Tuning an antibody Fv against nitrogen regulatory protein P-II

The target, nitrogen regulatory protein P-II from Pseudomonadota: MNTGAPLTKVLVIICEEALEPLLSRDIVACGAKGYSVATVRGRGHRGVRDAQWLLSSNVRFEILCTPEEAQSIAEQVRGKYERNFGLVLFCMDASTLDGI

The starting antibody Fv: VH: QVQLVQSGSELKKPGASVKVSCKASGYTSDFYLMNWVRQAPGQGLEWMGWIFSAGGKTTYAQGFTGRFVFSLDTSVSTAYLQISSLKAEDTAVYYCARLNLGYDDDDDDYGVMNVWGQGTTVTVSS VL: DIQMTQSPSTLSASVGDRVTITCRASQSVSKYLAWYQQKPGKAPKLLIYKASSLQSGVPSRFSGSGSGTEFTLTISSLQPDDFATYYCQQDYSLPYTFGQGTKLEIK

Backbone model:
Amino acid sequence: MNTGAPLTKVLVIICEEALEPLLSRDIVACGAKGYSVATVRGRGHRGVRDAQWLLSSNVRFEILCTPEEAQSIAEQVRGKYERNFGLVLFCMDASTLDGI
Amino acid sequence: QVQLVQSGSELKKPGASVKVSCKASGYTSDFYLMNWVRQAPGQGLEWMGWIFSAGGKTTYAQGFTGRFVFSLDTSVSTAYLQISSLKAEDTAVYYCARLNLGYDDDDDDYGVMNVWGQGTTVTVSS
Amino acid sequence: DIQMTQSPSTLSASVGDRVTITCRASQSVSKYLAWYQQKPGKAPKLLIYKASSLQSGVPSRFSGSGSGTEFTLTISSLQPDDFATYYCQQDYSLPYTFGQGTKLEIK
């Protein structure tokens, strides 16, 4: 019996760099198979007063996961950090690449 | 055992400055929010804001965005509240309260202000 | 800012009584509501978090309930040690806000 569900989502989490160790733990604890992290800079919708985009003070997590894992990780991360920190969470659809 | 120990009471004149310290001991996590809470004589609790242990980000409640400055010295596990240009209305007890964000084995106290300092009385009088 | 309003402001009761203190939020705070106990000259002590979760070391006679905008703290059988001021506090959104307090006095 095949018990593996297909990994059809990329969950993206953008947060403060200082949260990286905490999110890494939470992502694995929710059952994710792996993730990647990149340093990013960006600009919030509040304009230039969010000048933190000048520094690599933020990280972007990308988690290839099942839809169920994406939901579980998002719920836990938002529940722990959203009330005190700025977070950006969204999902993208993904397809496996056969024959590469 | 985890605890927060604050510096002693202060008697100040208007226009002076004060720096209250809050030293943590017994903790195993480096990730926390140090909250500051004010209580004027005979009144309720008022949240002032917090400082994040990693990177030093601060958030101040609206009434505390000027003369009140939070800081950390992580090498000695001590948070500070500095109040400049003291006014009589700054007379209060000031508490620190730690909100743990760590990922140690004790997750049952995550995200709550479960440990408080004993309070520091600041009295401002002419 | 979310305003937190407690009732009653003062409550007189006897040892053994069941007491209930109410906290109302000006807008939904989901379950992100804490209760604190404070005795004169002492720091606040956390009793309840997330509306109904009992903090470690707090006697089981304390309980919390509610969600959204209306919350209660209940002491099932009042003990002498329970005479204090009680505060609710929302931690749903910044700034955190406290209720004005409820003083529980011996009758």

The site combines a nonpolar patch of the target (Ala18, Leu19, Pro21 and Leu22 on a helix, plus Phe85 in a loop) with the polar loop residue Asn84 and the charged residues Glu16, Arg25, Lys80 and Arg83. Binder residues are marked HC for heavy chain or LC for light chain and numbered sequentially along each; unmarked residues are the target's.

At the start, HC Phe31, HC Phe52 and HC Leu101 cover the nonpolar patch. HC Trp50 and LC Tyr96 hydrogen-bond to Asn84, with HC Leu33 packed alongside. LC Tyr32 and LC Asp91 hold Arg83, and HC Lys57 pairs with Glu16.

All structures and binding effects here are computed predictions, not laboratory measurements. Each design is compared with the reference, the best design so far, which is initially the starting Fv.

1. Q: What does HC Tyr103Phe do in CDR-H3? A: Predicted affinity holds steady, so the reference stays. A backbone hydrogen bond to Arg25 gives way to packing against Leu22 and Arg25. The trade looks even, and the hydroxyl seems dispensable in this setting.

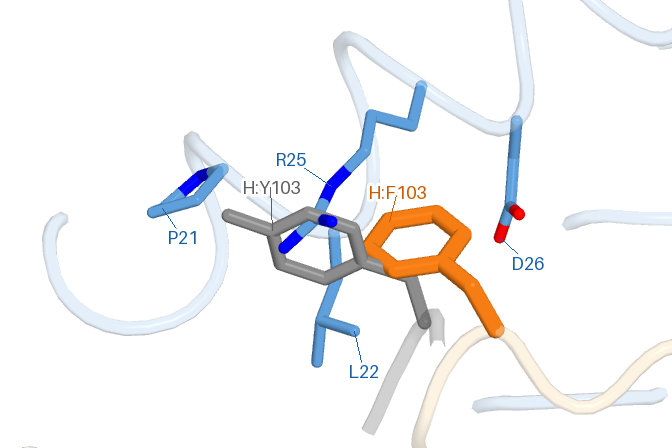
HC Tyr103Phe, with the old side chain in gray, the new one in orange, and target residues Pro21, Leu22, Arg25 and Asp26 in blue. Dashes in these pictures mark polar contacts in a single prediction; some don't hold up in repeat predictions, and the text doesn't count them.

2. Q: What about HC Gly102Leu, one position earlier? A: Predicted affinity decreases. Glycine only grazes Leu22 and Arg25, while leucine finds no stable contact and the binder shifts on the target. The added nonpolar surface apparently goes unused.

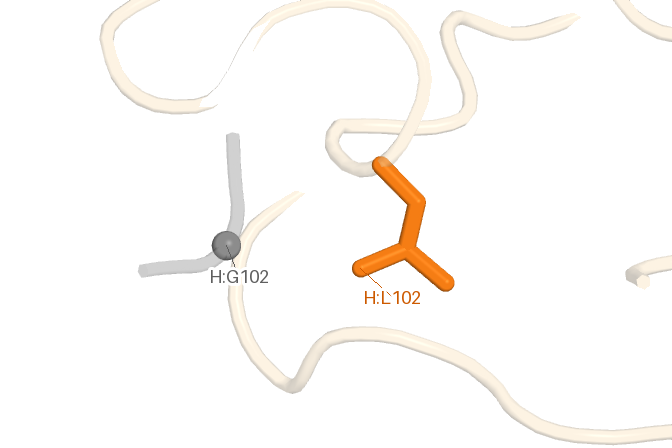
HC Gly102Leu, with the old binder overlaid on the new pose.

3. Q: How does HC Leu33Val fare in CDR-H1? A: Predicted affinity decreases sharply. Leucine rests against Asn84, but with valine the binder cannot be placed reliably. The shorter, beta-branched side chain may fit poorly, though there are no dependable new contacts to confirm this.

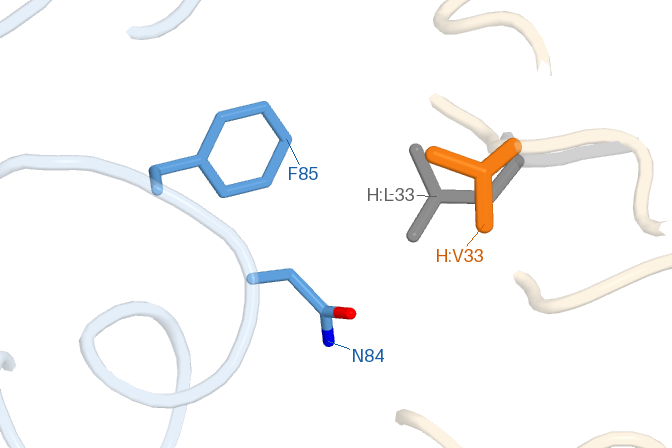
HC Leu33Val laid onto the earlier pose, beside Asn84 and Phe85.

4. Q: What follows from HC Leu101Tyr in CDR-H3? A: Predicted affinity decreases. Leucine packs against Phe85, whereas tyrosine has no lasting partner. The binder moves, picking up contacts elsewhere with Tyr81, Arg83 and Phe85 but losing the hydrogen bond from HC Trp50 to Asn84. The ring may be too bulky for leucine's place.

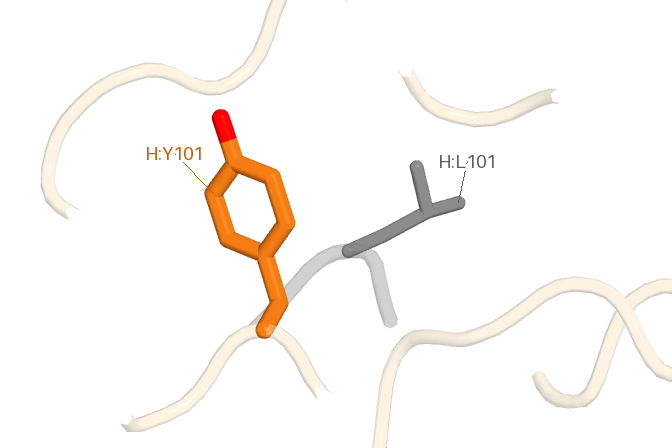
HC Leu101Tyr, with the old binder overlaid on the new pose.

5. Q: What happens with LC Tyr96Lys in CDR-L3? A: Predicted affinity increases, and this design becomes the reference. Lysine hydrogen-bonds to Asn84 as tyrosine does, but the pose adjusts, and HC Leu33 and HC Trp50 now also pack against Phe85. A flexible donor plausibly keeps the bond while letting its neighbors settle onto that ring.

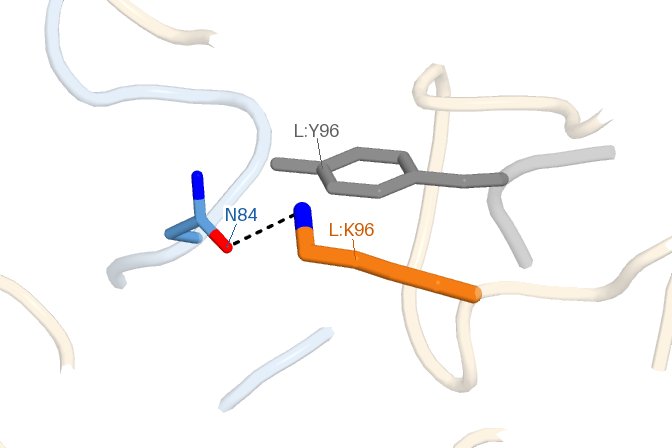
LC Tyr96Lys beside Asn84.

6. Q: What is the effect of HC Leu33His? A: There is a large decrease in predicted affinity. Leucine now touches both Asn84 and Phe85, and histidine leaves the binder's placement uncertain. Taken with the valine result, this suggests a need for leucine's particular nonpolar shape.

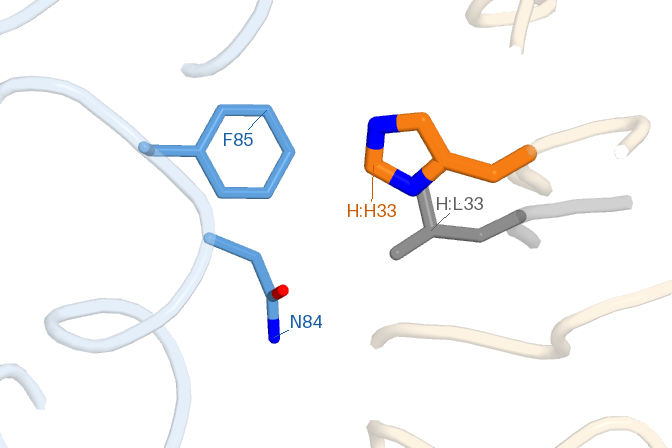
HC Leu33His with Asn84 and Phe85.

7. Q: Does HC Tyr110Arg in CDR-H3 change anything? A: Predicted affinity is about the same, and tyrosine stays. Its packing against Lys80 is exchanged for glancing contact with Lys80 and Arg83, so that packing probably contributes little.

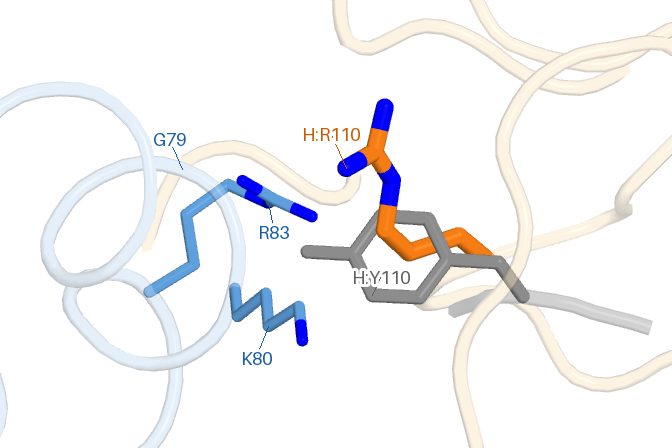
HC Tyr110Arg near Gly79, Lys80 and Arg83.

8. Q: How does HC Phe52Tyr play out in CDR-H2? A: It leaves predicted affinity level and is not adopted. Phenylalanine contacts Ala18, Leu19 and Phe85. Tyrosine keeps Ala18 and Phe85, drops Leu19 and hydrogen-bonds to the Ala18 backbone, which may offset the lost packing.

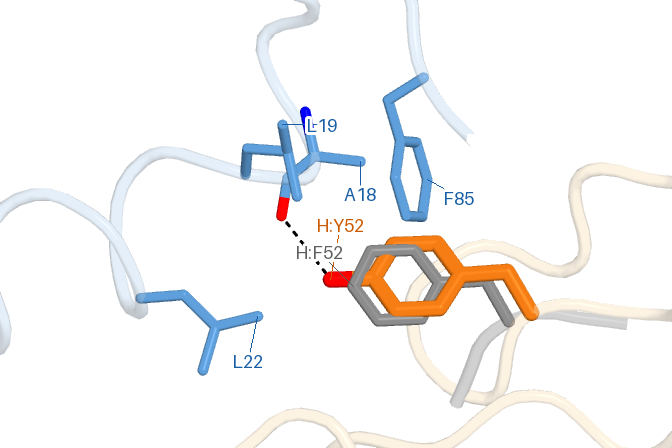
HC Phe52Tyr among Ala18, Leu19, Leu22 and Phe85.

9. Q: What does LC Tyr32Arg do in CDR-L1? A: It decreases predicted affinity. Both side chains lie against Arg83, but arginine brings a second positive charge close to it. Repulsion is the likely cost.

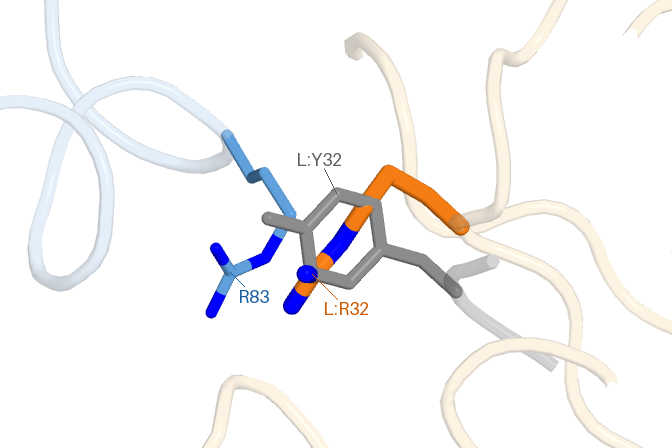
LC Tyr32Arg beside Arg83.

10. Q: What comes of HC Gly102Pro? A: Predicted affinity barely moves, and the reference stands. Glycine brushes Lys80 in the current reference, and proline packs against it in a shifted pose. The loop evidently tolerates a more rigid residue here.

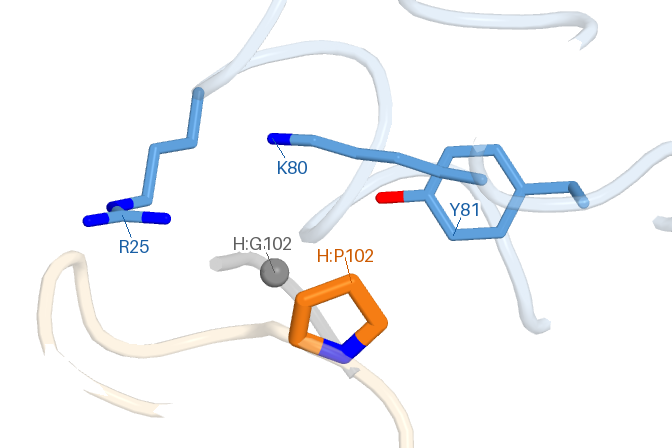
HC Gly102Pro near Arg25, Lys80 and Tyr81.

11. Q: And HC Gly102Asp? A: Predicted affinity increases, and the replacement joins LC Tyr96Lys in the reference. In place of glycine's faint contact with Lys80, aspartate packs against Leu22 and forms a salt bridge with Arg25, while HC Tyr103 settles against Lys80. Since neither leucine nor proline helps here, complementary charge is a likelier explanation than added bulk.

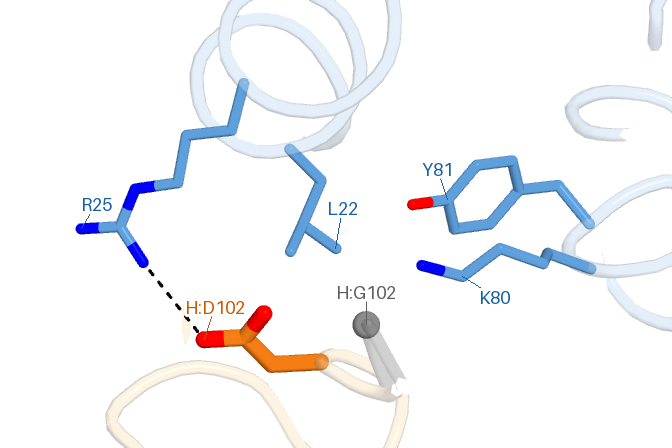
HC Gly102Asp with Leu22, Arg25, Lys80 and Tyr81.

12. Q: How does HC Leu99Phe fare in CDR-H3? A: Predicted affinity decreases. Leucine just reaches Asn84, and phenylalanine makes no consistent contact. As the binder shifts, LC Tyr32 gains a hydrogen bond to Arg83, but HC Asp102 loses its salt bridge to Arg25 and HC Tyr103 its packing against Lys80. The larger ring may displace the loop.

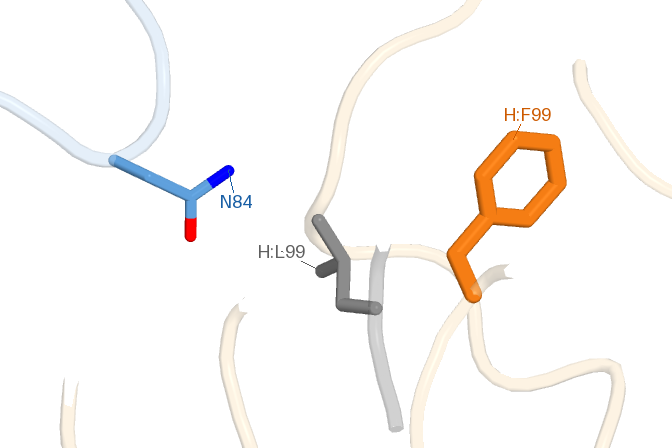
HC Leu99Phe near Asn84.

13. Q: What about LC Ser93Ala in CDR-L3? A: Predicted affinity is essentially unchanged, so serine remains. Either residue only skims Arg83, suggesting that the hydroxyl does little at this edge of the interface.

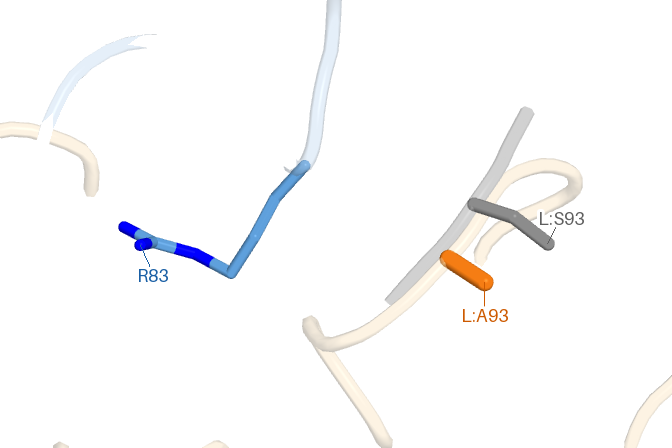
LC Ser93Ala near Arg83.

14. Q: What happens with HC Phe52Asn? A: Predicted affinity decreases steeply. In this reference, phenylalanine spans Ala18, Leu19, Leu22 and Phe85, whereas the small, polar asparagine hardly reaches Ala18 and Phe85. HC Leu33 also loses its packing against Asn84, and HC Trp50 loses both its Asn84 hydrogen bond and its Phe85 contact. The ring appears to support its neighbors as well as cover the patch.

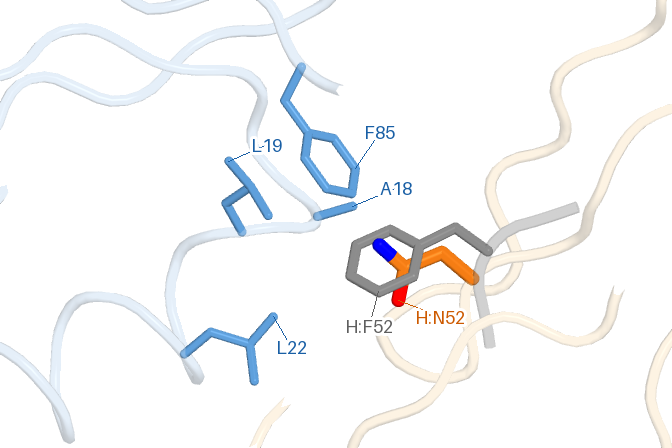
HC Phe52Asn with Ala18, Leu19, Leu22 and Phe85.

15. Q: What is the result of LC Leu94Trp in CDR-L3? A: The result is a decrease in predicted affinity. Both residues pack against Asn84, but the pose changes, perhaps to make room for tryptophan. HC Tyr110 gains contact with Lys80, and LC Lys96 bonds to the Arg83 backbone. Against that, Arg25 loses its packing with HC Phe31 and its salt bridge with HC Asp102, and HC Tyr103 no longer rests on Lys80.

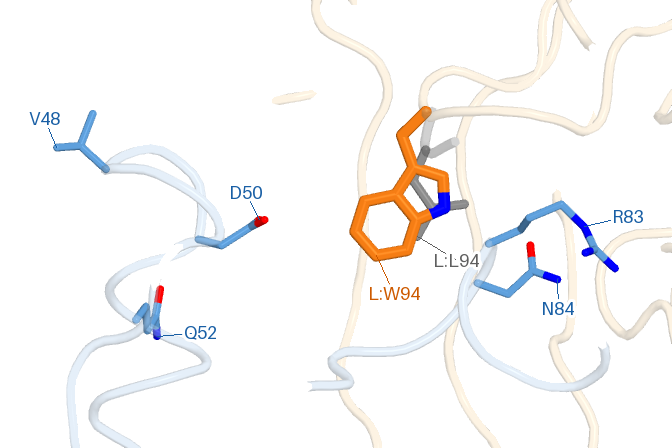
LC Leu94Trp with Val48, Asp50, Gln52, Arg83 and Asn84.

16. Q: Where does HC Phe52Thr lead? A: Predicted affinity decreases greatly. The ring's broad packing shrinks to marginal contact with Ala18 and Phe85. The binder moves, separating HC Phe31 from Pro21 and Arg25, and HC Leu33 from Asn84. Like asparagine, threonine is probably too small and polar.

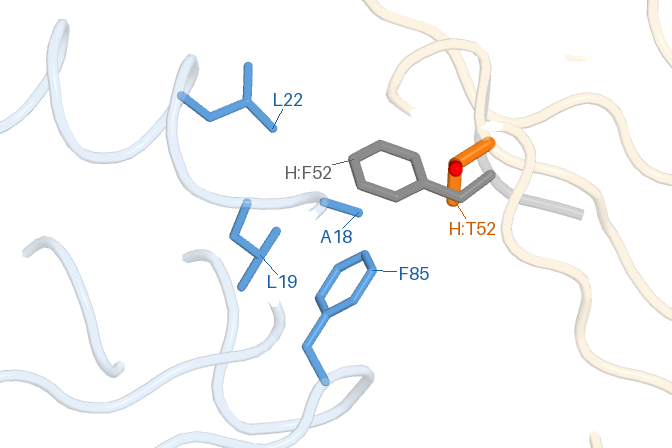
HC Phe52Thr near Ala18, Leu19, Leu22 and Phe85.

17. Q: What does HC Phe52Met do? A: Predicted affinity decreases, though less than with asparagine or threonine. Methionine retains Ala18 and Phe85 but gives up Leu19 and Leu22. In the altered pose, HC Tyr110 packs against Lys80 and HC Trp50 loses its hydrogen bond to Asn84. A flexible nonpolar chain seems only a partial substitute for a flat ring.

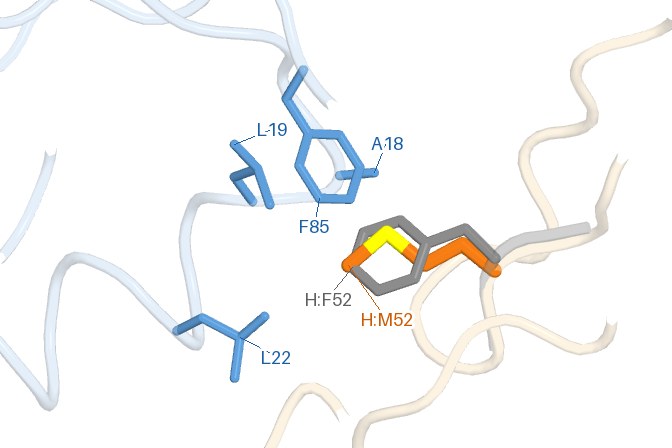
HC Phe52Met among Ala18, Leu19, Leu22 and Phe85.

The best design overall is LC Tyr96Lys + HC Gly102Asp. Its predicted affinity is higher than that of the starting Fv, and its interface is modelled with moderate confidence.

Its sequence: VH: QVQLVQSGSELKKPGASVKVSCKASGYTSDFYLMNWVRQAPGQGLEWMGWIFSAGGKTTYAQGFTGRFVFSLDTSVSTAYLQISSLKAEDTAVYYCARLNLDYDDDDDDYGVMNVWGQGTTVTVSS VL: DIQMTQSPSTLSASVGDRVTITCRASQSVSKYLAWYQQKPGKAPKLLIYKASSLQSGVPSRFSGSGSGTEFTLTISSLQPDDFATYYCQQDYSLPKTFGQGTKLEIK

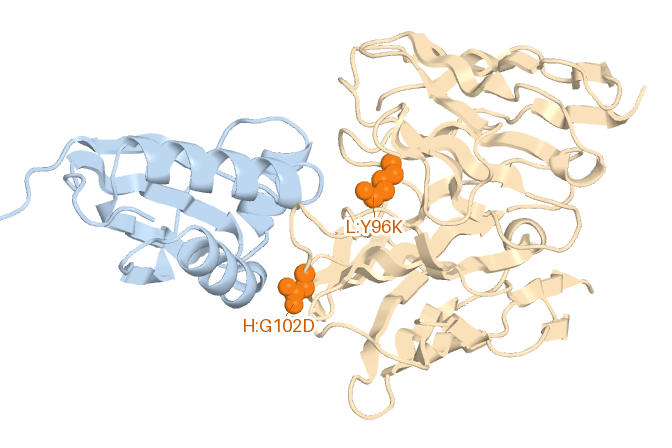
The whole final complex, with the target in pale blue, the binder in pale orange, and the side chains of LC Lys96 and HC Asp102 as orange spheres.

What does this target want from a binder? The predictions favor nonpolar cover over the Ala18 to Leu22 helix and Phe85: an aromatic ring at HC 52, either phenylalanine or tyrosine, and leucines at HC 33 and HC 101, with HC Phe31 alongside. At Asn84 they favor hydrogen bonds from HC Trp50 and from LC 96, where lysine does better than tyrosine. Near the target's arginines they favor acidic or neutral partners: aspartate at HC 102 for Arg25, and tyrosine at LC 32 for Arg83. Salt bridges from LC Asp91 to Arg83 and from HC Lys57 to Glu16 also appear in the final model, although no replacement tests them.

HC 103, HC 110 and LC 93 each tolerate the one replacement tried. The predictions argue against small polar residues at HC 52, valine or histidine at HC 33, a positive charge at LC 32 and leucine at HC 102. They also disfavor the aromatic replacements tried for leucine at HC 99, HC 101 and LC 94, each of which shifts the binder and costs a polar contact elsewhere.